# Nanobody mutations against a Methyloglobulus morosus nucleic acid binding protein

The target was a nucleic acid binding protein from Methyloglobulus morosus.

Target sequence: MLLQVTHFLLLNVQLILPMLQIGKINTLKVASRVGSEIYLASPTSVKVLLVDKKPPANCQVGDTLDVFVYVDMDGHLAATTAIPKALVDEVAWLKVVSVNRVGAFLDWGLPKDLLVPFGEQHHELEVGNPYLVRLFLDAQNRILATTKIDKYIADENFGIVKLV

Starting nanobody: QVQLQESGGGLVQAGGSLRLSCAVSGSISSVNQMDWYRQAPGKQRELVASLFGKIPLGYADSVKGRFTITRDNAKNTVYLQMNSLKPEDTAVYYCHAKGAPDSGYGPAVHYWGQGTQVTVSS

In silico complex, binder last:
């Protein structure tokens, strides 16, 4: 409950900002269709590619869509109507689906798995196990996760979270 | 390490223009997002404009249509062009950057300049 209240207050502050919110849900307008590609626009005319394989029914120029906006592997802004299990700045319980040279990868509900870099782990994570993680943006605005969340969780009254 | 230095502030009459500059030095290849914030006396610091690479992510409603954020990669400098200035724009303006941590992975490190004063008279 208190974690949800703290998250709600932070989310409300961000909803006041008139900026494209990377790692969050944004309401964008369908601005153009170029070939098979559909581009959405922010109020400031920033164009973002809709990457959905099957676009939603209300995908005509002028329609609005609620989309998750992120930065892809090539450094481009992308949007999807698929809702991940967690957004940037949230804490969530997510399962490890693979581990490789750079870290552990979590199933968060999107085709591209969510990376927990080794530097963001107290100990190596095991495939098949779920872990409590916080999602964050790196310097290139890519979405990553960390198990180093002690500073975001406080334990005074069971489940209290303090942000430091 | 990234260092930010603002310049271009000053006193200007309402309706005038100023261009703020933010020179970026140090580990500049790790910096992709640059922002301008401002803080008026007695108010909280607010995000004014945000730039991802060369793409503006947005502007505060109070400055939309009047301010423009741009970047000159050859000079490693981010600009805030401020037109049609109003007394309400009076504030200390801060340049902000996200940089990579020393380990190369992890949450972005936030860098701030020391600020430049903009005063808009009636």
């Amino acid at each position: 409950m208190l974690l949800q209240v703290t998250h709600f207050l932070l989310l409300n502050v961000q909803l006041i900002l008139p900026m494209l919110q990377i790692g969050k849900i944004n309401t964008l307008k369908v601005a153009s269709r170029v070939g098979s590609e559909i581009y959405l626009a922010s109020p400031t005319s920033v164009k973002v590619l809709l990457v959905d394989k099957k676009p939603p029914a209300n995908c005509q120029v002028g329609d609005t869509l609620d989309v998750f906006v992120y930065v892809d592997m090539d450094g481009h802004l992308a949007a999807t109507t698929a809702i991940p299990k967690a957004l940037v700045d949230e804490v969530a319980w997510l399962k490890v689906v693979s581990v490789n040279r750079v870290g552990a990868f979590l199933d968060w509900g999107l085709p591209k798995d969510l990376l927990v870099p080794f530097g963001e782990q107290h100990h190596e994570l095991e495939v098949g196990n779920p872990y409590l993680v916080r999602l964050f943006l790196d310097a290139q605005n890519r979405i990553l996760a960390t198990t180093k969340i002690d500073k975001y969780i406080a334990d005074e009254n069971f489940g209290i979270v303090k942000l430091v | 390490q990234v260092q930010l230095q603002e310049s271009g502030g000053g006193l200007v009459q309402a309706g005038g223009s100023l261009r703020l500059s933010c020179a970026v030095s140090g580990s500049i290849s790790s910096v992709n997002q640059m922002d301008w914030y401002r803080q008026a006396p007695g108010k909280q610091r607010e995000l004014v404009a945000s730039l991802f690479g060369k793409i503006p992510l947005g502007y505060a409603d109070s400055v939309k249509g009047r301010f423009t954020i741009t970047r000159d990669n050859a000079k490693n400098t981010v600009y805030l062009q401020m037109n049609s200035l109003k007394p309400e724009d009076t504030a200390v303006y801060y340049c902000h950057a996200k940089g990579a941590p020393d380990s190369g992975y992890g949450p972005a490190v936030h860098y701030w300049g020391q600020g430049t004063q903009v005063t808009v008279s009636s």

All structures and binding changes here were predicted by a computational model, not measured.

## Round 1: G58->E + P107->R

The binder's G58, in CDR2, grazed target P18, M19 and T44, while its P107, in CDR3, rested on target F136. The pair scored below the starting design, which remained the incumbent. No reliable pose emerged, but two new charges may have suited these largely nonpolar neighbours poorly.

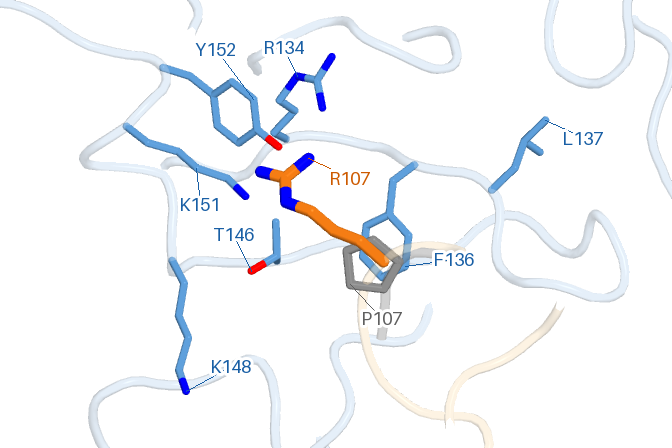
P107->R overlaid on the incumbent's pose, with the old side chain gray, the new one orange and target residues, including R134, F136 and Y152, blue. Each close-up shows one of several predicted models, with close polar atoms joined by dashes; only those that persist from model to model count as bonds in the text.

## Round 2: S30->D + G58->M

In CDR1, S30 hydrogen-bonded through its backbone to target Q140; G58 lay beside target M19. These mutations were predicted to weaken binding. The variant could not be placed with confidence, so the cause stayed open.

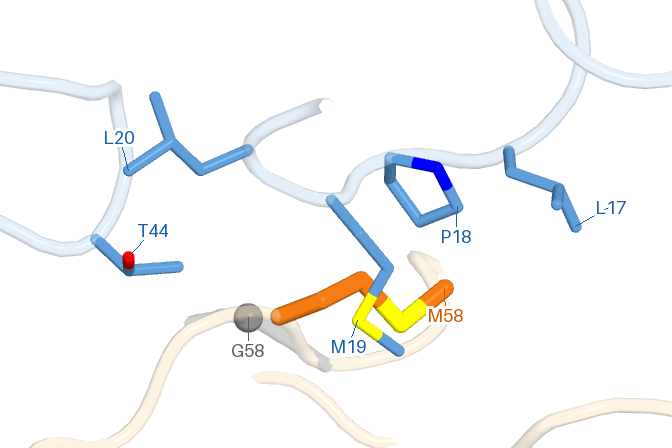
G58->M overlaid on the incumbent's pose near target P18, M19 and T44.

## Round 3: S50->T + P56->R

Both CDR2 residues made only glancing contact, S50 with target M19 and P56 with target T44 and V46. By the model, the variant was less likely to bind. Its pose was uncertain, though arginine may have been unwelcome near target K47.

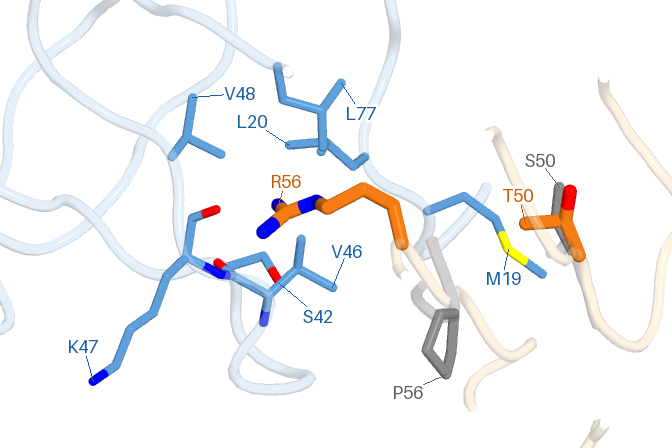
S50->T + P56->R on the incumbent's pose, with target M19, V46 and K47.

## Round 4: G58->M + Y105->L

G58 sat lightly against target P18, M19 and T44, and Y105 in CDR3 leaned on target P117. The incumbent scored above this variant, which had no dependable pose. Methionine at 58 had now featured in two losses, suggesting crowding, although losing the tyrosine ring could also have mattered.

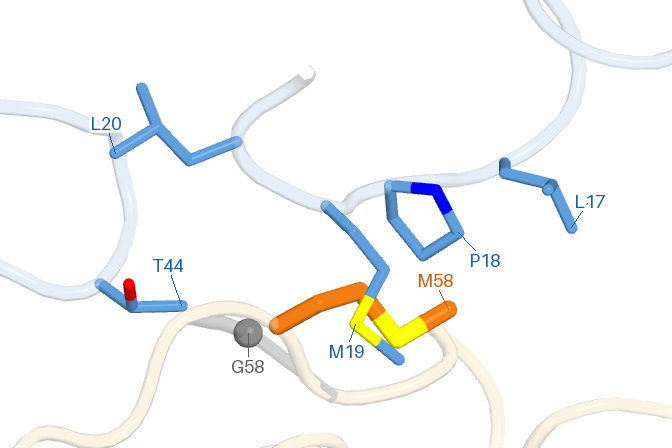
G58->M on the incumbent's pose, beside target P18, M19 and L20.

## Round 5: G58->D + Y59->T

CDR2 neighbours G58 and Y59 both brushed target P18, M19 and T44. Replacing them was predicted to weaken binding. The new contacts were unresolved; either a poorly solvated carboxylate or the missing aromatic ring might have been responsible.

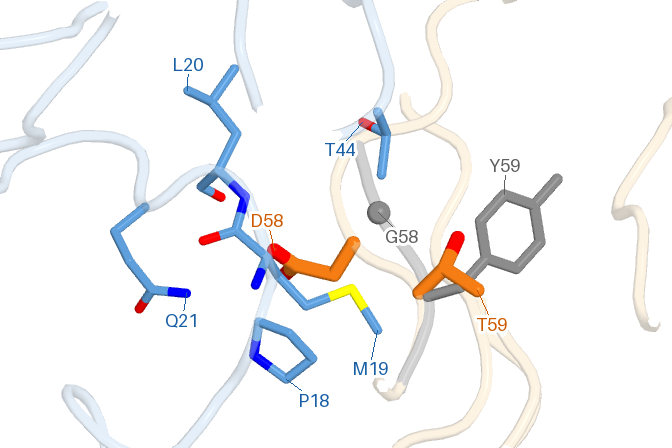
G58->D + Y59->T on the incumbent's pose, with target P18, M19 and T44.

## Round 6: S29->Y + S30->T

These CDR1 serines faced target Q140, S29 loosely and S30 through a backbone hydrogen bond. The variant scored below the incumbent. No trustworthy pose explained why, but larger side chains may have altered the loop's shape.

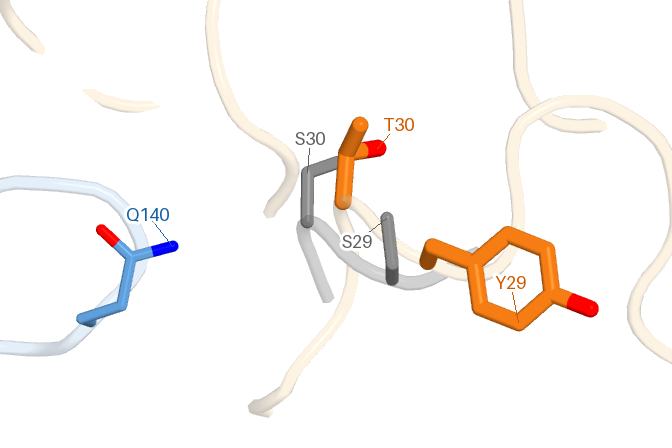
S29->Y + S30->T beside target Q140.

## Round 7: N32->I + Y59->N

N32 in CDR1 hydrogen-bonded to target Q140, and Y59 skimmed target P18, M19 and T44. The model judged this variant less likely to bind and left its placement unclear. Isoleucine's side chain cannot hydrogen-bond, and position 59 again lost its ring, so either could have contributed.

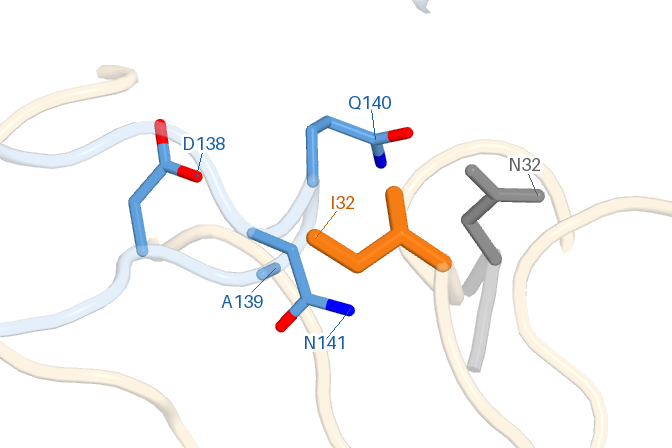
N32->I on the incumbent's pose, near target A139, Q140 and N141.

## Round 8: Q33->K + P56->M

Q33 in CDR1 hydrogen-bonded to target N141, while P56 just reached target T44 and V46. Predicted binding weakened, with no settled pose. Lysine's side chain donates hydrogen bonds but cannot accept them, perhaps making it a poorer partner for the target's amide.

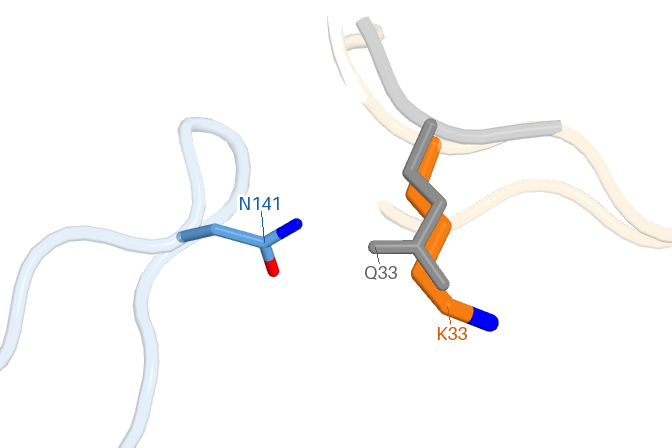
Q33->K on the incumbent's pose, next to target N141.

## Round 9: N32->L + A108->S

N32 bonded to target Q140. A108 in CDR3 shared a backbone hydrogen bond with target L137 and nestled against target D138 and A139. The pair scored below the incumbent. Its geometry was doubtful, but a second loss with a nonpolar residue at 32 hinted that the amide was useful.

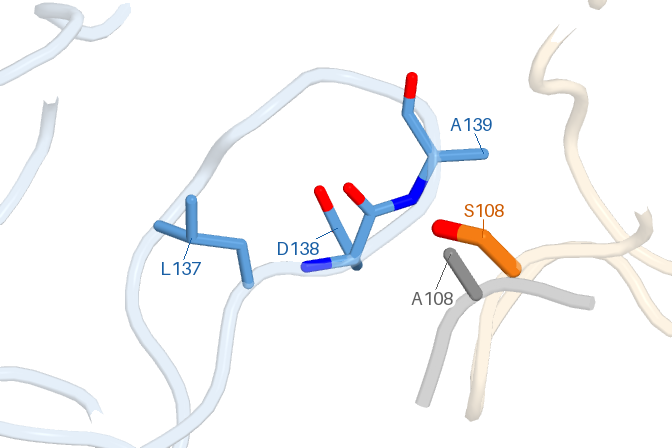
A108->S with target L137, D138 and A139.

## Round 10: G99->V + A108->K

In CDR3, G99 lightly touched target A139, and A108 lay along target L137 to A139. These mutations made binding less likely, by the model. No credible pose resulted; added bulk at either site may have kept the two backbones apart.

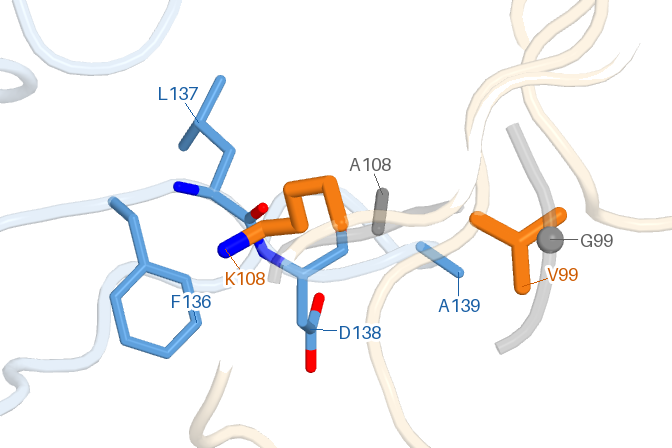
G99->V + A108->K on the incumbent's pose, along target F136 to A139.

## Round 11: F52->L + G58->N

F52 in CDR2 pressed against target V71, L77 and N141, whereas G58 only skirted target P18, M19 and T44. Weaker binding was predicted, without a clear pose. Leucine may have filled less of the ring's space, or asparagine may have crowded position 58.

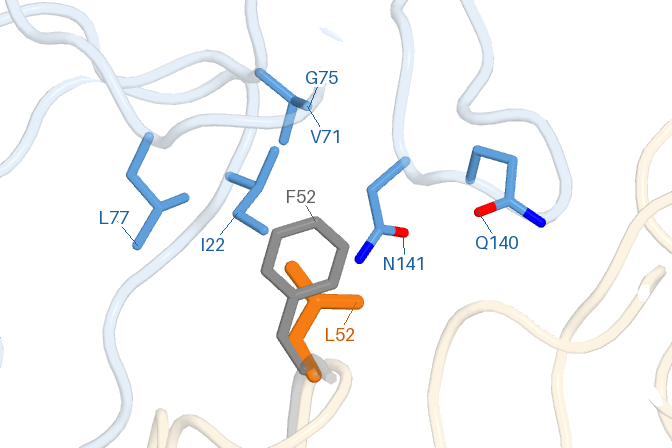
F52->L on the incumbent's pose, among target V71, L77 and N141.

## Round 12: Y59->L + P107->W

Y59 bordered target P18, M19 and T44, and P107 met target F136. The variant scored below the incumbent and could not be positioned reliably. Both replacements were hydrophobic, suggesting that shape mattered as well as nonpolar character.

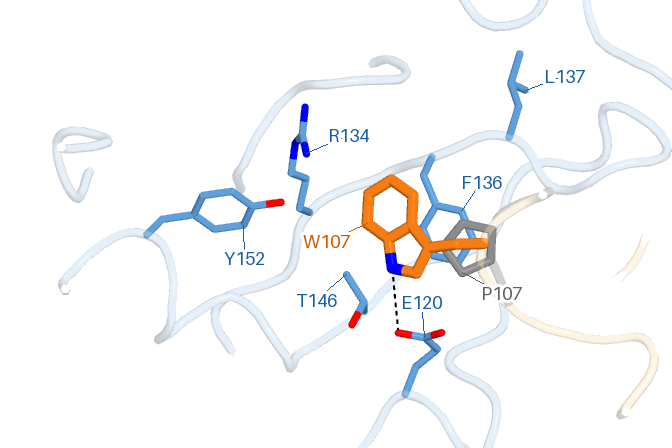
P107->W near target E120, F136 and Y152.

## Round 13: I55->T + G58->V

I55 in CDR2 rested against target V46, with G58 close to target M19. The pair was predicted to weaken binding, and its contacts were indeterminate. Threonine offered less nonpolar surface. Every G58 replacement had also accompanied a loss, consistent with a need for glycine's small size or backbone freedom.

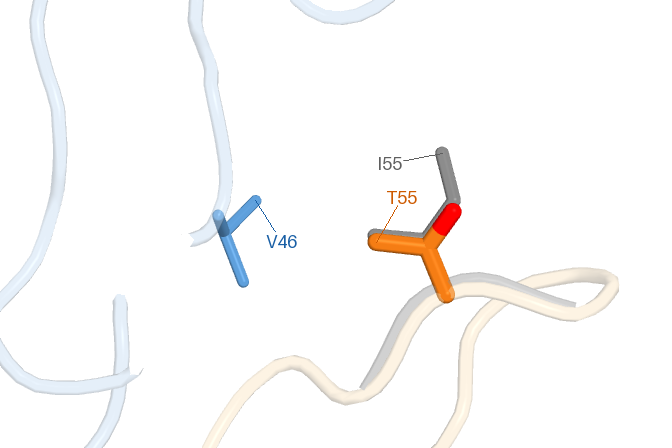
I55->T on the incumbent's pose, beside target V46.

## Round 14: V31->D + Y59->F

V31 in CDR1 had no consistent target contact, and Y59 grazed target P18, M19 and T44. This variant scored above the starting design and became the incumbent, carrying both mutations forward.

D31 still lacked a steady partner, and F59 kept the same light contacts. Elsewhere, binder N32 gained packing against target A139, and binder F52 traded target L77 for Q140. Binder I55 and L57 lost packing against target V46 and L20, respectively. These shifts did not clearly explain the gain. Unlike threonine, asparagine and leucine, phenylalanine preserved the ring at 59, which may have mattered, but neither mutation was tested alone.

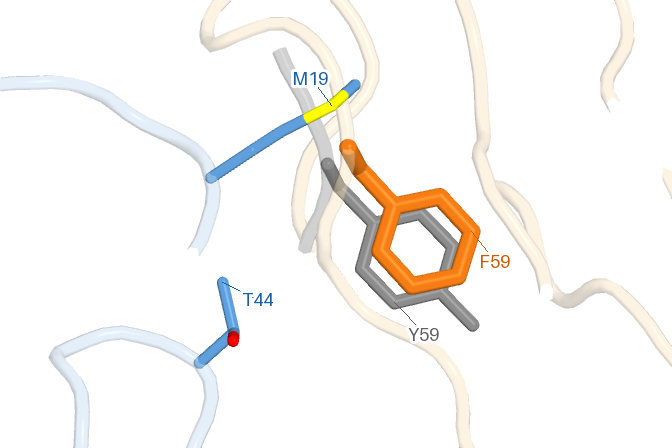
Y59->F with target M19 and T44.

## Round 15: Q33->I + P56->I

In the new incumbent, Q33 hydrogen-bonded to target N141 and P56 only brushed target V46. The variant was predicted to weaken binding greatly and was dropped. No convincing pose emerged. As in round 8, removing the amide at 33 was a plausible cost, though isoleucine at 56 could have shared the blame.

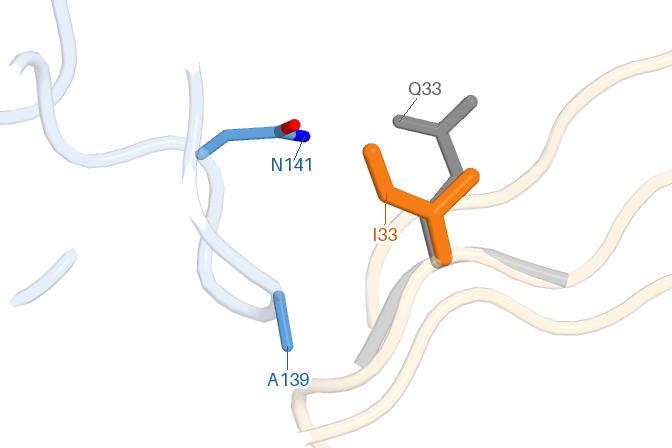
Q33->I on the incumbent's pose, near target A139 and N141.

## Round 16: I28->V + P56->L

I28 in CDR1 made no lasting target contact, and P56 lay at the edge of target V46. The variant scored far above the incumbent, and both mutations were kept.

L56 formed a backbone-to-backbone hydrogen bond with target V46. Binder L57 regained packing against target L20, and binder F59 gained packing and a backbone hydrogen bond with target T44. Binder N32 and A108 both lost packing against target A139.

Proline lacks a backbone NH and restricts loop geometry, so leucine probably let CDR2 settle against the target. Removing proline was no guarantee, since arginine, methionine and isoleucine at 56 had appeared in losing pairs, through either their own fit or their partner mutations. A contribution from V28 could not be excluded.

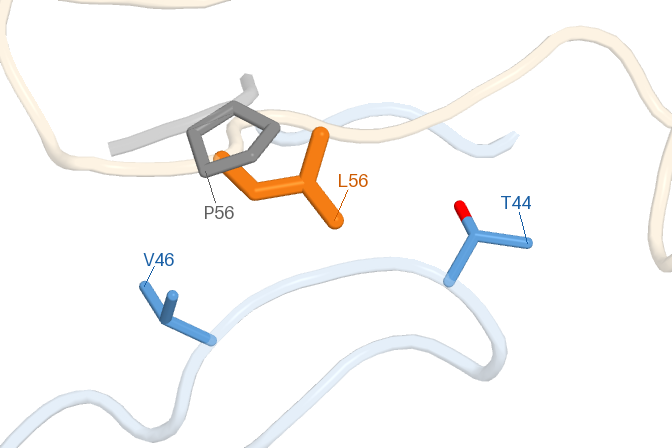
P56->L beside target T44 and V46.

## Final design: I28->V + V31->D + P56->L + Y59->F

The round 16 variant was the best overall, predicted to bind far more strongly than the start.

Final sequence: QVQLQESGGGLVQAGGSLRLSCAVSGSVSSDNQMDWYRQAPGKQRELVASLFGKILLGFADSVKGRFTITRDNAKNTVYLQMNSLKPEDTAVYYCHAKGAPDSGYGPAVHYWGQGTQVTVSS

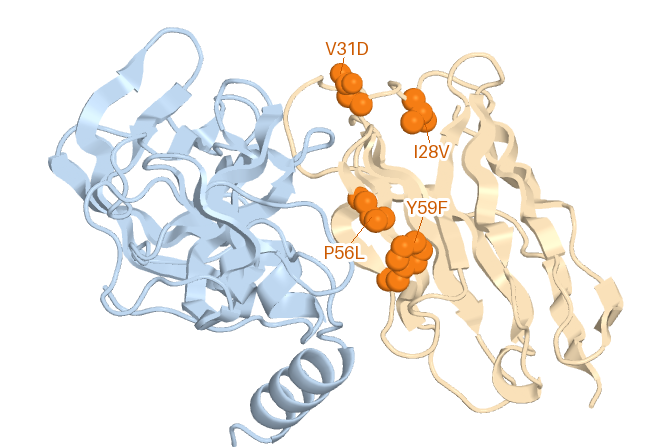
The final complex, with the target pale blue, the binder pale orange and side chains differing from the start as orange spheres.

## What the predictions favored

The predictions favored a hydrophobic CDR2 held by backbone hydrogen bonds: binder L56 to target V46, L57 to target L20 and F59 to target T44. Binder F52 set its ring against target V71, Q140 and N141, while I55 met target L77 and L57 covered target L20 and I22. Framework residues L47, D61 and K64 added packing against target M19, P18 and T44, respectively.

The target's Q140 and N141 amides were paired with polar binder side chains, N32 for the former and Q33 and K98 for the latter. In CDR3, aromatic Y105 met target P117, compact P107 met target F136, and small A108 bonded to the backbone of target L137.

Because every mutation came in a pair, preferences at single positions remained inferences. The model favored leucine at binder position 56, glycine at 58 and phenylalanine at 59, alongside V28 and D31. Its results argued against replacing the amides at 32 and 33, enlarging 107 or 108, or shrinking the packing side chains at 52, 55 and 105.